The target is heme oxygenase from Bacteroidota, and the sequence shown may be only one domain of it.

Target sequence: MVLEKVRLATAENHQYLEAQLLPYLEHIDTKDQYGTLLNAFYGYIHPVQELIHSNIDTTVVPDIQKRRNAALILGDLDSLGLPLSNERSTSLPAISDHASAMGALYVLEGSTLGGKIISKKIADRLNITEGLLFFRGYGSETGPMWKDFTQYLEHPANQEHAEKLAYTASETFRLFGTWFENQLSIVKQS

The binder is a 91-residue minibinder, and it was the first template.

Starting binder sequence: GSSESVEAALARIFIAVLEVFKGSSEKNREARELLKSLARIVSPEGLKKFQKIVSAAKSPEEAYNILRNAYVEILENPELRALLREARRER

Folding the sequences together gives this model.
Amino acid sequence: MVLEKVRLATAENHQYLEAQLLPYLEHIDTKDQYGTLLNAFYGYIHPVQELIHSNIDTTVVPDIQKRRNAALILGDLDSLGLPLSNERSTSLPAISDHASAMGALYVLEGSTLGGKIISKKIADRLNITEGLLFFRGYGSETGPMWKDFTQYLEHPANQEHAEKLAYTASETFRLFGTWFENQLSIVKQS
Amino acid sequence: GSSESVEAALARIFIAVLEVFKGSSEKNREARELLKSLARIVSPEGLKKFQKIVSAAKSPEEAYNILRNAYVEILENPELRALLREARRER
């Protein structure tokens, strides 16, 4: 199963990413800190998403247009009166074909599962009802959307190139983690 | 017409969304948030176009996806996003 291969290949770098994110989440007390988190996500997810969209085979992922879009972060920032940072990661996974795009997409889609926990924590701590569209993700449709995505992972095209797919997913996590280490640490000091 | 108030256009779109999202309070809340954001920059004629498209949707999920994609398209256009931000300040 491609899913099992990808989960095993990414476990260490997934944990590395969480080690950068979770301490920051535990200490969010202000809208400015939430803006920092949103900008950190946008600065990595947006350029990765552009590479995915340029390379993904839409016959393998027929619902790509329904998948969560990083542009929602722009709307979330605007609804809370928070500024958009100009900083973007230039250390991105190598995405040059469908298999590498699919690996990176696995990471972005997997983050929708964690986003429900993040959105609830932020809403409760900041007492806000707006600016949560990105992290809410698919809401009640999160389970069905993930199930459909894992079925796409088992497509023969993905099975044929599962090693490259898993490698790119692992690199996507790793570079996300190094980006967060830089962006979340820097803003905490300011 | 073109002089129709934003509030009147919002009310018509909100009613259309409620008809599509019957029985889903979560999607109703999310659709309301999206409609509020769209209404800040979309002309009354543009709101009528969105209402027509949403009302023709075959399911609540399709209607929600149409609204979300329209919002994303606006946000991805720097000029339209800037208009949205300006409209917010006028309130």
């Amino acid at each position: 199963m491609v899913l099992e291969k990808v989960r095993l290949a990414t476990a260490e770098n997934h944990q590395y990413l969480e080690a950068q994110l979770l301490p920051y989440l535990e200490h969010i007390d202000t809208k400015d800190q939430y803006g920092t988190l949103l900008n950190a996500f946008y600065g990595y997810i947006h350029p990765v998403q552009e590479l995915i969209h340029s390379n993904i085979d839409t016959t393998v992922v027929p619902d790509i247009q329904k998948r969560r879009n990083a542009a929602l972060i722009l709307g979330d920032l605007d609804s809370l009166g928070l500024p958009l940072s100009n900083e973007r990661s230039t250390s991105l996974p190598a995405i040059s074909d469908h298999a590498s795009a699919m690996g990176a997409l696995y990471v972005l889609e997997g983050s929708t599962l964690g986003g429900k926990i993040i959105s609830k924590k932020i809403a409760d701590r900041l007492n806000i009802t707006e600016g949560l569209l990105f992290f809410r993700g698919y809401g009640s449709e999160t389970g069905p959307m993930w199930k459909d995505f894992t079925q796409y992972l088992e497509h023969p095209a993905n099975q044929e190139h599962a090693e490259k797919l898993a490698y790119t997913a692992s690199e996507t996590f790793r570079l996300f983690g190094t980006w967060f280490e830089n962006q979340l640490s820097i803003v905490k000091q300011s | 017409g073109s002089s129709e108030s934003v509030e009147a256009a919002l009310a018509r779109i909100f009613i259309a969304v409620l008809e599509v999202f019957k029985g889903s309070s979560e999607k109703n809340r999310e659709a309301r948030e999206l409609l509020k954001s769209l209404a800040r920059i979309v002309s009354p004629e543009g709101l009528k176009k969105f209402q027509k498209i949403v009302s023709a949707a075959k399911s609540p999920e399709e209607a929600y996806n149409i609204l979300r994609n329209a919002y994303v398209e606006i946000l991805e256009n720097p000029e339209l996003r800037a208009l949205l931000r300006e409209a917010r300040r006028e309130r």

Structures and outcomes here are all computed: a structure prediction model built each complex, and its own confidence in the interface was used to infer what each sequence change did, so nothing was measured in a laboratory.

## Variant 1: Y to H at position 71

The mutation was Y to H at position 71 of the binder, in helix 4. Computed binding went down by a large margin, and the template stayed as it was. In the template, the binder's Y71 lay against L72, G75 and L133 of the target, a largely nonpolar patch. With H71, the model no longer settled on a trustworthy placement, so no replacement contacts can be read. A likely reason is that histidine, smaller and more polar than tyrosine, covered those leucines less well.

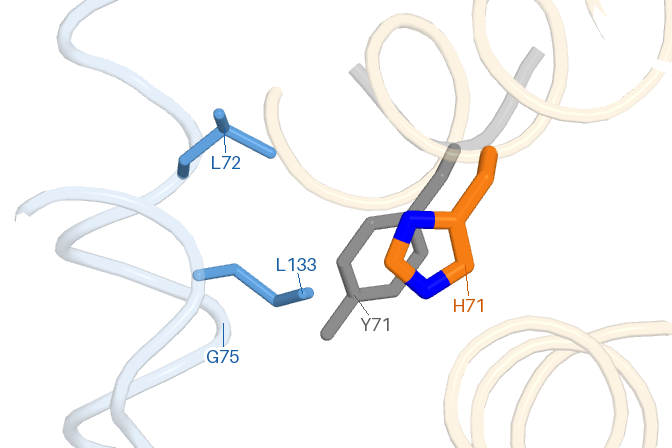
Y71H in close-up, with the old side chain in gray, the new one in orange and target residues L72, G75 and L133 in blue; the variant is laid onto the earlier design's pose. In every panel, a dashed line is a polar contact in that particular model; only those that persist from model to model count as bonds in the text.

## Variant 2: V to H at position 72

Next came V to H at position 72, the neighboring residue in helix 4. Computed binding dropped sharply, so the template was kept. V72 had rested on the target's N69 and L72, and the model gave no reliable placement for H72. Valine is compact and nonpolar; the larger, more polar histidine probably suited the contact with L72 poorly.

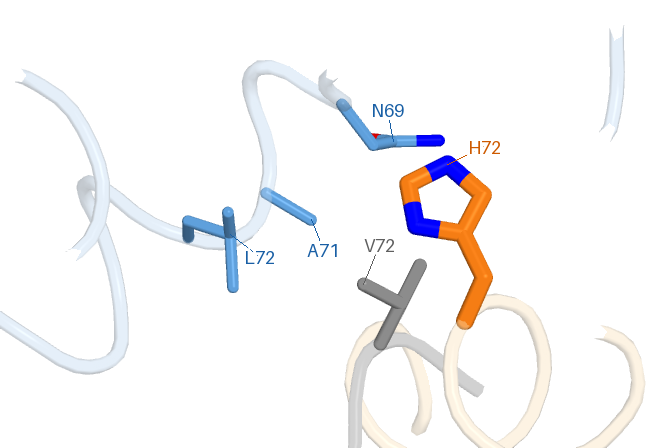
V72H, laid onto the earlier design's pose, near target residues N69, A71 and L72.

## Variant 3: E to D at position 26 and L to S at position 75

This variant paired E to D at position 26, in helix 2, with L to S at position 75, in helix 4. Computed binding fell steeply, and neither mutation was carried forward. The binder's E26 had no lasting contact with the target, whereas L75 sat against the target's A71, L74 and G75. The interface was no longer predicted with confidence, so the new contacts are unknown. Losing a greasy side chain opposite A71 and L74 may well have mattered, but the two mutations were not tested apart.

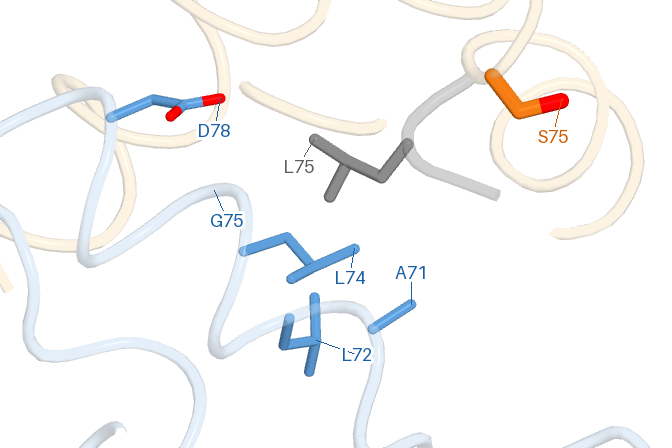
L75S, laid onto the earlier design's pose, with target residues A71, L72, L74, G75 and D78.

## Variant 4: V to W at position 72

Position 72 was changed again, this time from V to W. Computed binding went down a great deal, and V72 remained in the template. Tryptophan is nonpolar enough for the target's L72, yet the model could not place this variant dependably either. Since W is far bulkier than V, a shortage of room beside N69 and L72 is a plausible explanation. Polarity alone would not account for both this result and that of H72.

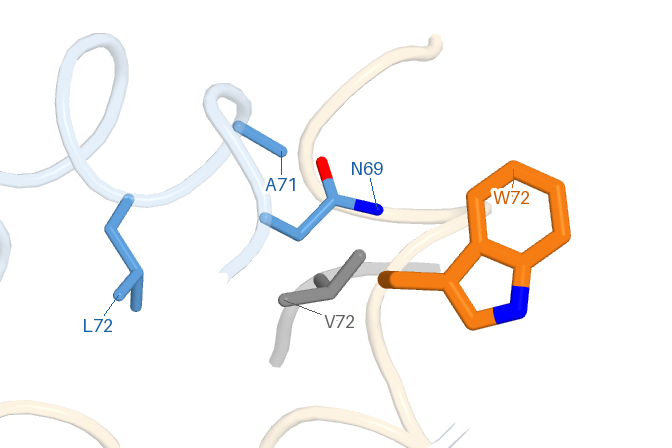
V72W in close-up beside target residues N69, A71 and L72.

## Variant 5: E to D at position 30

The mutation was E to D at position 30, in helix 2. Computed binding went up plainly, and D30 became part of the template. E30 had made only passing contact with the target's R136. D30 formed a salt bridge with R136 and also lay against L133. Elsewhere, the binder's L34 came to rest on L133, and its R85 paired with the target's D78. Both acids carry a negative charge, so the shorter side chain perhaps fitted better next to R136.

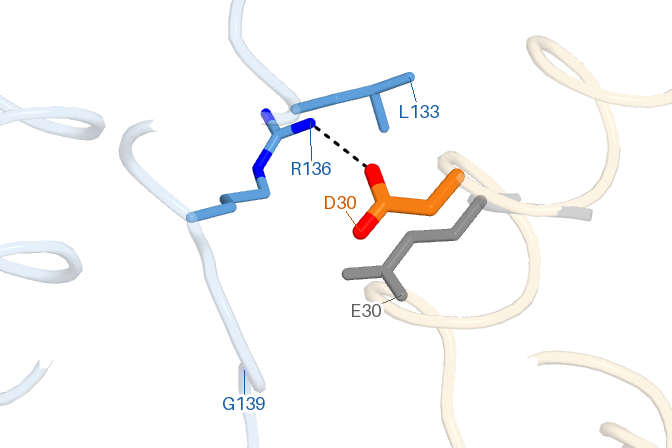
E30D near target residues L133, R136 and G139.

## Variant 6: N to S at position 65, E to L at position 76 and R to N at position 81

Three mutations arrived together: N to S at position 65 and E to L at position 76, both in helix 4, and R to N at position 81, in helix 5. Computed binding went down, and the template did not change. The binder's N65 had only grazed the target's K66, and S65 had no steady contact. L76 still lay on A71, as E76 had, and no longer placed a negative charge near the target's E50. R81, however, had covered L74 and formed a salt bridge with D78, and N81 kept neither contact. Loss of that charge pairing is a reasonable suspect, though the three mutations cannot be separated.

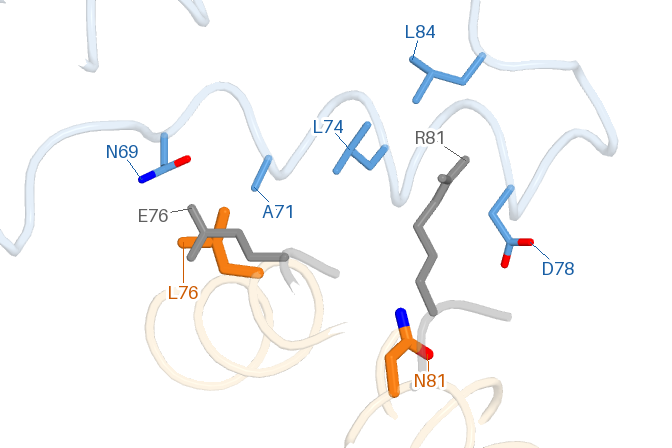
E76L and R81N near target residues N69, A71, L74, D78 and L84.

## Variant 7: K to R at position 48 and V to I at position 72

Here K to R at position 48, in helix 3, was combined with V to I at position 72. Computed binding was essentially unchanged, and the template was kept. Position 48 touched nothing on the target before or after. I72 held the same two target residues as V72, N69 and L72. Isoleucine is nonpolar and only slightly larger than valine, which probably explains why it was tolerated where H and W were not. Some contacts shifted elsewhere: the binder's R40 gained a salt bridge with E130, while D30 lost its contact with L133.

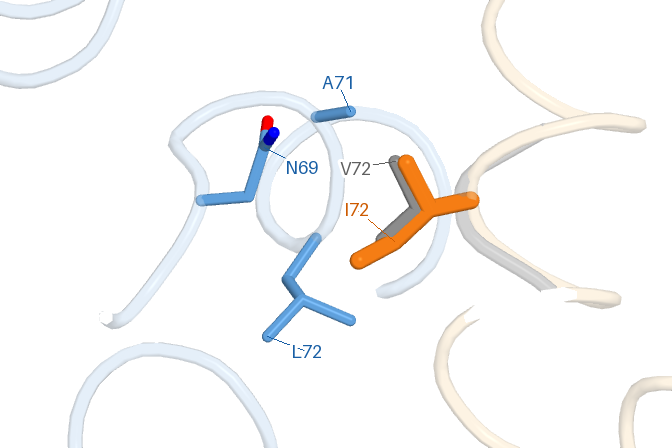
V72I beside target residues N69, A71 and L72.

## Variant 8: E to I at position 26, Y to N at position 71 and E to R at position 76

This variant joined E to I at position 26, Y to N at position 71 and E to R at position 76. Computed binding fell by a wide margin, and all three were dropped. In the current template, E26 formed a salt bridge with the target's R136, Y71 covered L72, G75 and L133, and E76 sat on A71 with its charge near that of E50. No new contact could be read with confidence. Isoleucine cannot pair with R136, and asparagine offers little nonpolar surface to the leucines; either could have contributed, and the trial does not say which.

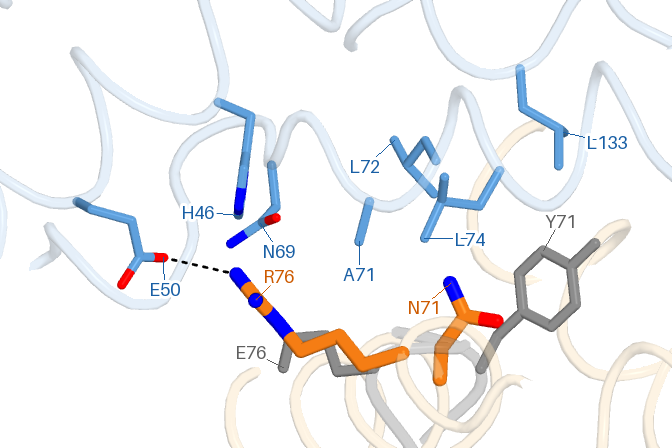
Y71N and E76R near target residues H46, E50, N69, A71, L72, L74 and L133.

## Variant 9: L to K at position 18, R to Y at position 40 and N to Q at position 69

The mutations were L to K at position 18, in helix 1, R to Y at position 40, in helix 2, and N to Q at position 69, in helix 4. Computed binding rose by a large margin, and all three entered the template. The contacts give little explanation. Positions 18 and 40 had no steady contact with the target before or after, and the binder's Q69 brushed the target's Q65 just as N69 had. The one gain was a hydrogen bond from the binder's E76 to the target's N69. The credit belongs to the group, not to any single member.

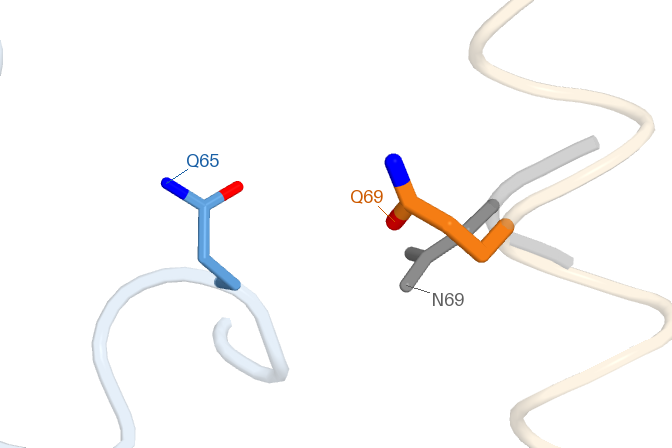
N69Q in close-up near target residue Q65.

## Variant 10: D to K at position 30 and L to A at position 34

Two helix 2 positions changed: D to K at position 30 and L to A at position 34. Computed binding collapsed, and the template was retained. D30 had formed a salt bridge with the target's R136 and lain against L133, which L34 also covered. K30 and A34 had no steady contact, and the whole binder shifted in its predicted pose. Lysine brings a positive charge toward R136, which should repel it, while alanine is too small to replace much of leucine's surface. Their shares cannot be divided.

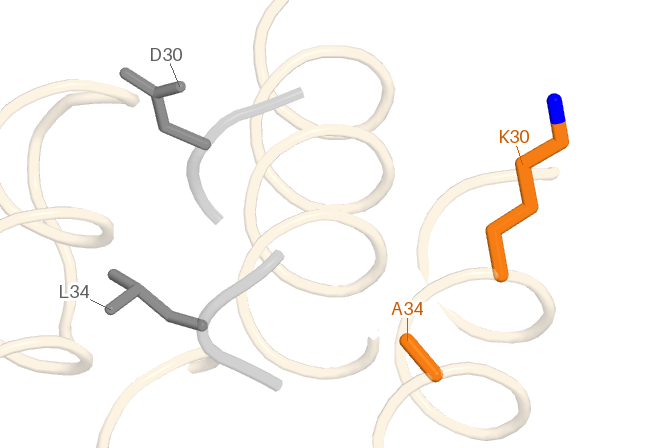
D30K and L34A, with the old binder laid onto the new pose; no target residue is close enough to be drawn.

## Variant 11: S to E at position 55 and A to K at position 82

This variant carried S to E at position 55, in helix 3, and A to K at position 82, in helix 5. Computed binding improved, and both mutations joined the template. Neither position had a steady contact with the target, before or after. The interface contacts therefore do not explain the gain, and the trial does not show which mutation mattered.

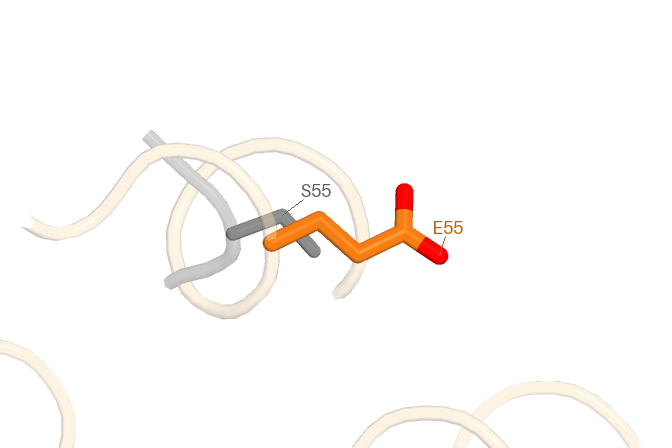
S55E in close-up, with no target residue near enough to be drawn.

## Variant 12: R to H at position 68

A single mutation in helix 4 followed, R to H at position 68. Computed binding went down, and R68 stayed in the template. R68 had lain on the target's L72 and had hydrogen-bonded through its side chain to the backbone of K66 and G137. H68 kept the contact with L72 but lost both hydrogen bonds. Histidine is shorter than arginine, so it probably could not reach those partners.

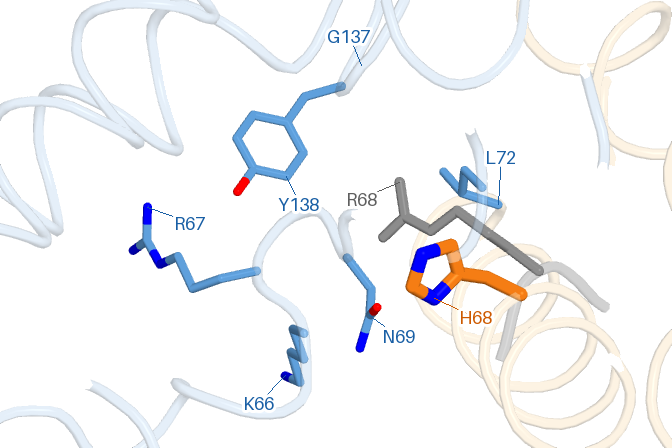
R68H near target residues K66, R67, N69, L72, G137 and Y138.

## Variant 13: K to V at position 27 and R to T at position 68

Position 68 changed again, from R to T, together with K to V at position 27, in helix 2. Computed binding went down heavily, and the template was unchanged. K27 had only skimmed the target's Y138 and S140, and V27 skimmed S140 alone. T68 still touched L72 but, like H68, made no hydrogen bonds to the backbone of K66 or G137. The small threonine probably fell short of them, although the mutation at position 27 may also have played a part.

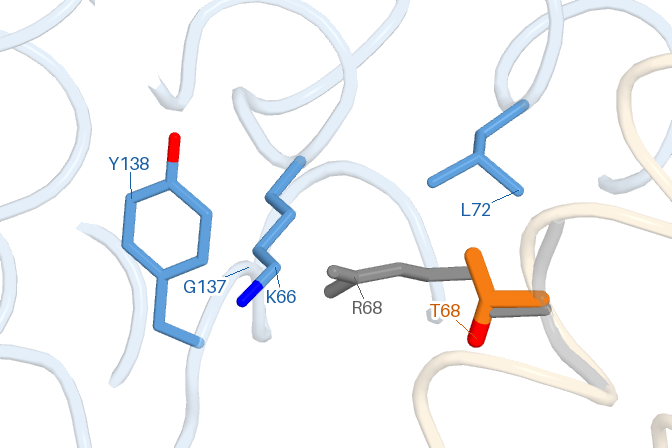
R68T near target residues K66, L72, G137 and Y138.

## Variant 14: E to D at position 33, Y to E at position 64 and Y to F at position 71

The three mutations were E to D at position 33, in helix 2, and Y to E at position 64 and Y to F at position 71, both in helix 4. Computed binding dropped severely, and none was kept. E33 had lain on the target's E130 and L133 and hydrogen-bonded to the backbone of G131, despite sitting near the like charges of D76 and E130. Y64 had lightly touched L133, and Y71 had covered G75 and L133. The model gave no dependable new contacts. A negative charge at position 64, beside nonpolar L133, is one possible cause, but the combination hides each mutation's effect.

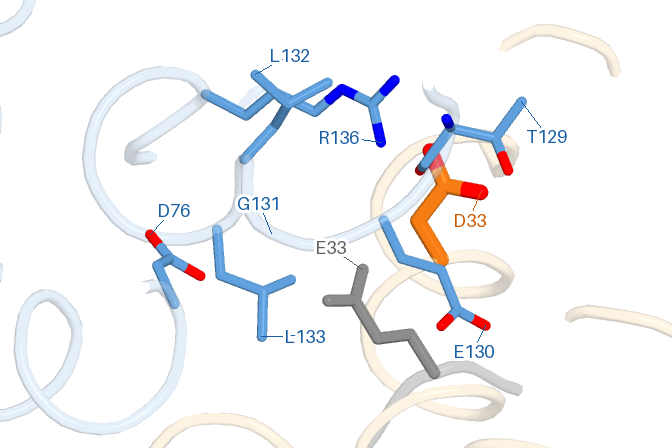
E33D, laid onto the earlier design's pose, with target residues D76, T129, E130, G131, L132, L133 and R136.

## Variant 15: K to R at position 36

The mutation was K to R at position 36, in helix 2. Computed binding barely moved, and the template kept K36. Lysine had formed a salt bridge with the target's E130, and arginine formed the same one. Both side chains are long and positively charged, which likely explains why they were interchangeable here.

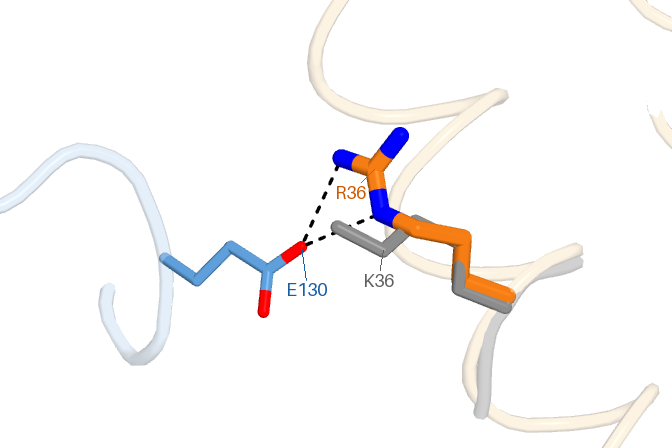
K36R facing target residue E130.

## Variant 16: R to L at position 29 and R to W at position 81

The final pair was R to L at position 29, in helix 2, and R to W at position 81, in helix 5. Computed binding went down by a large amount, and the template stood. R29 had rested on the target's T129, close to the like charge of R136; L29 held no steady contact. W81 covered L74, G75 and D78, but it could not keep R81's salt bridge with D78. Losing that charge pairing may have outweighed the added surface, though the mutation at position 29 clouds the reading.

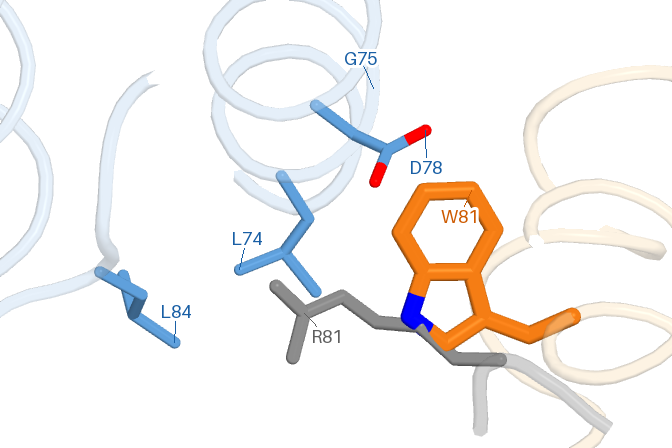
R81W near target residues L74, G75, D78 and L84.

## The best design

The overall best was the template left by variant 11. It carried E30D, L18K, R40Y, N69Q, S55E and A82K, and its computed binding was far above that of the starting binder.

Final binder sequence: GSSESVEAALARIFIAVKEVFKGSSEKNRDARELLKSLAYIVSPEGLKKFQKIVEAAKSPEEAYNILRQAYVEILENPELRKLLREARRER

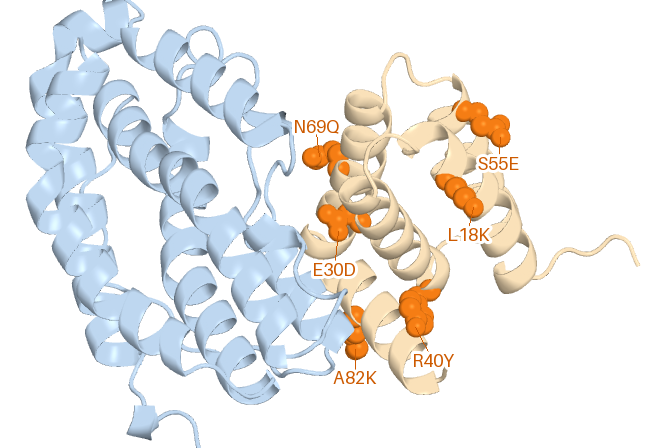
The whole final complex, with the target in pale blue, the binder in pale orange and the side chains that differ from the start as orange spheres.

## What this target wants from a binder

The predictions favor a nonpolar center in helix 4, flanked by well-placed charges. At position 72, facing the target's N69 and L72, they favor a compact nonpolar side chain: V and I served about equally, while H and W did badly. Position 71 favors Y over H; N and F also appeared there in failed variants, but only alongside other mutations. Leucines at 75 and 34 suit the target's nonpolar patches, with the same caution, since each was replaced only in a pair.

Around that center, charge should complement the target. D at position 30 was favored over E opposite R136, and K there failed in a pair. K or R at position 36 suits E130. R at position 81 pairs with D78, and both variants that removed it lost ground, though never alone. R at position 68 reaches the backbone of K66 and G137, which neither H nor T managed.

What to avoid, then, is bulk or polarity at position 72, a shortened side chain at position 68, and positive charge facing R136. Two groups of mutations, mostly away from the interface, also raised computed binding for reasons the contacts do not reveal, so positions outside the interface deserve testing too.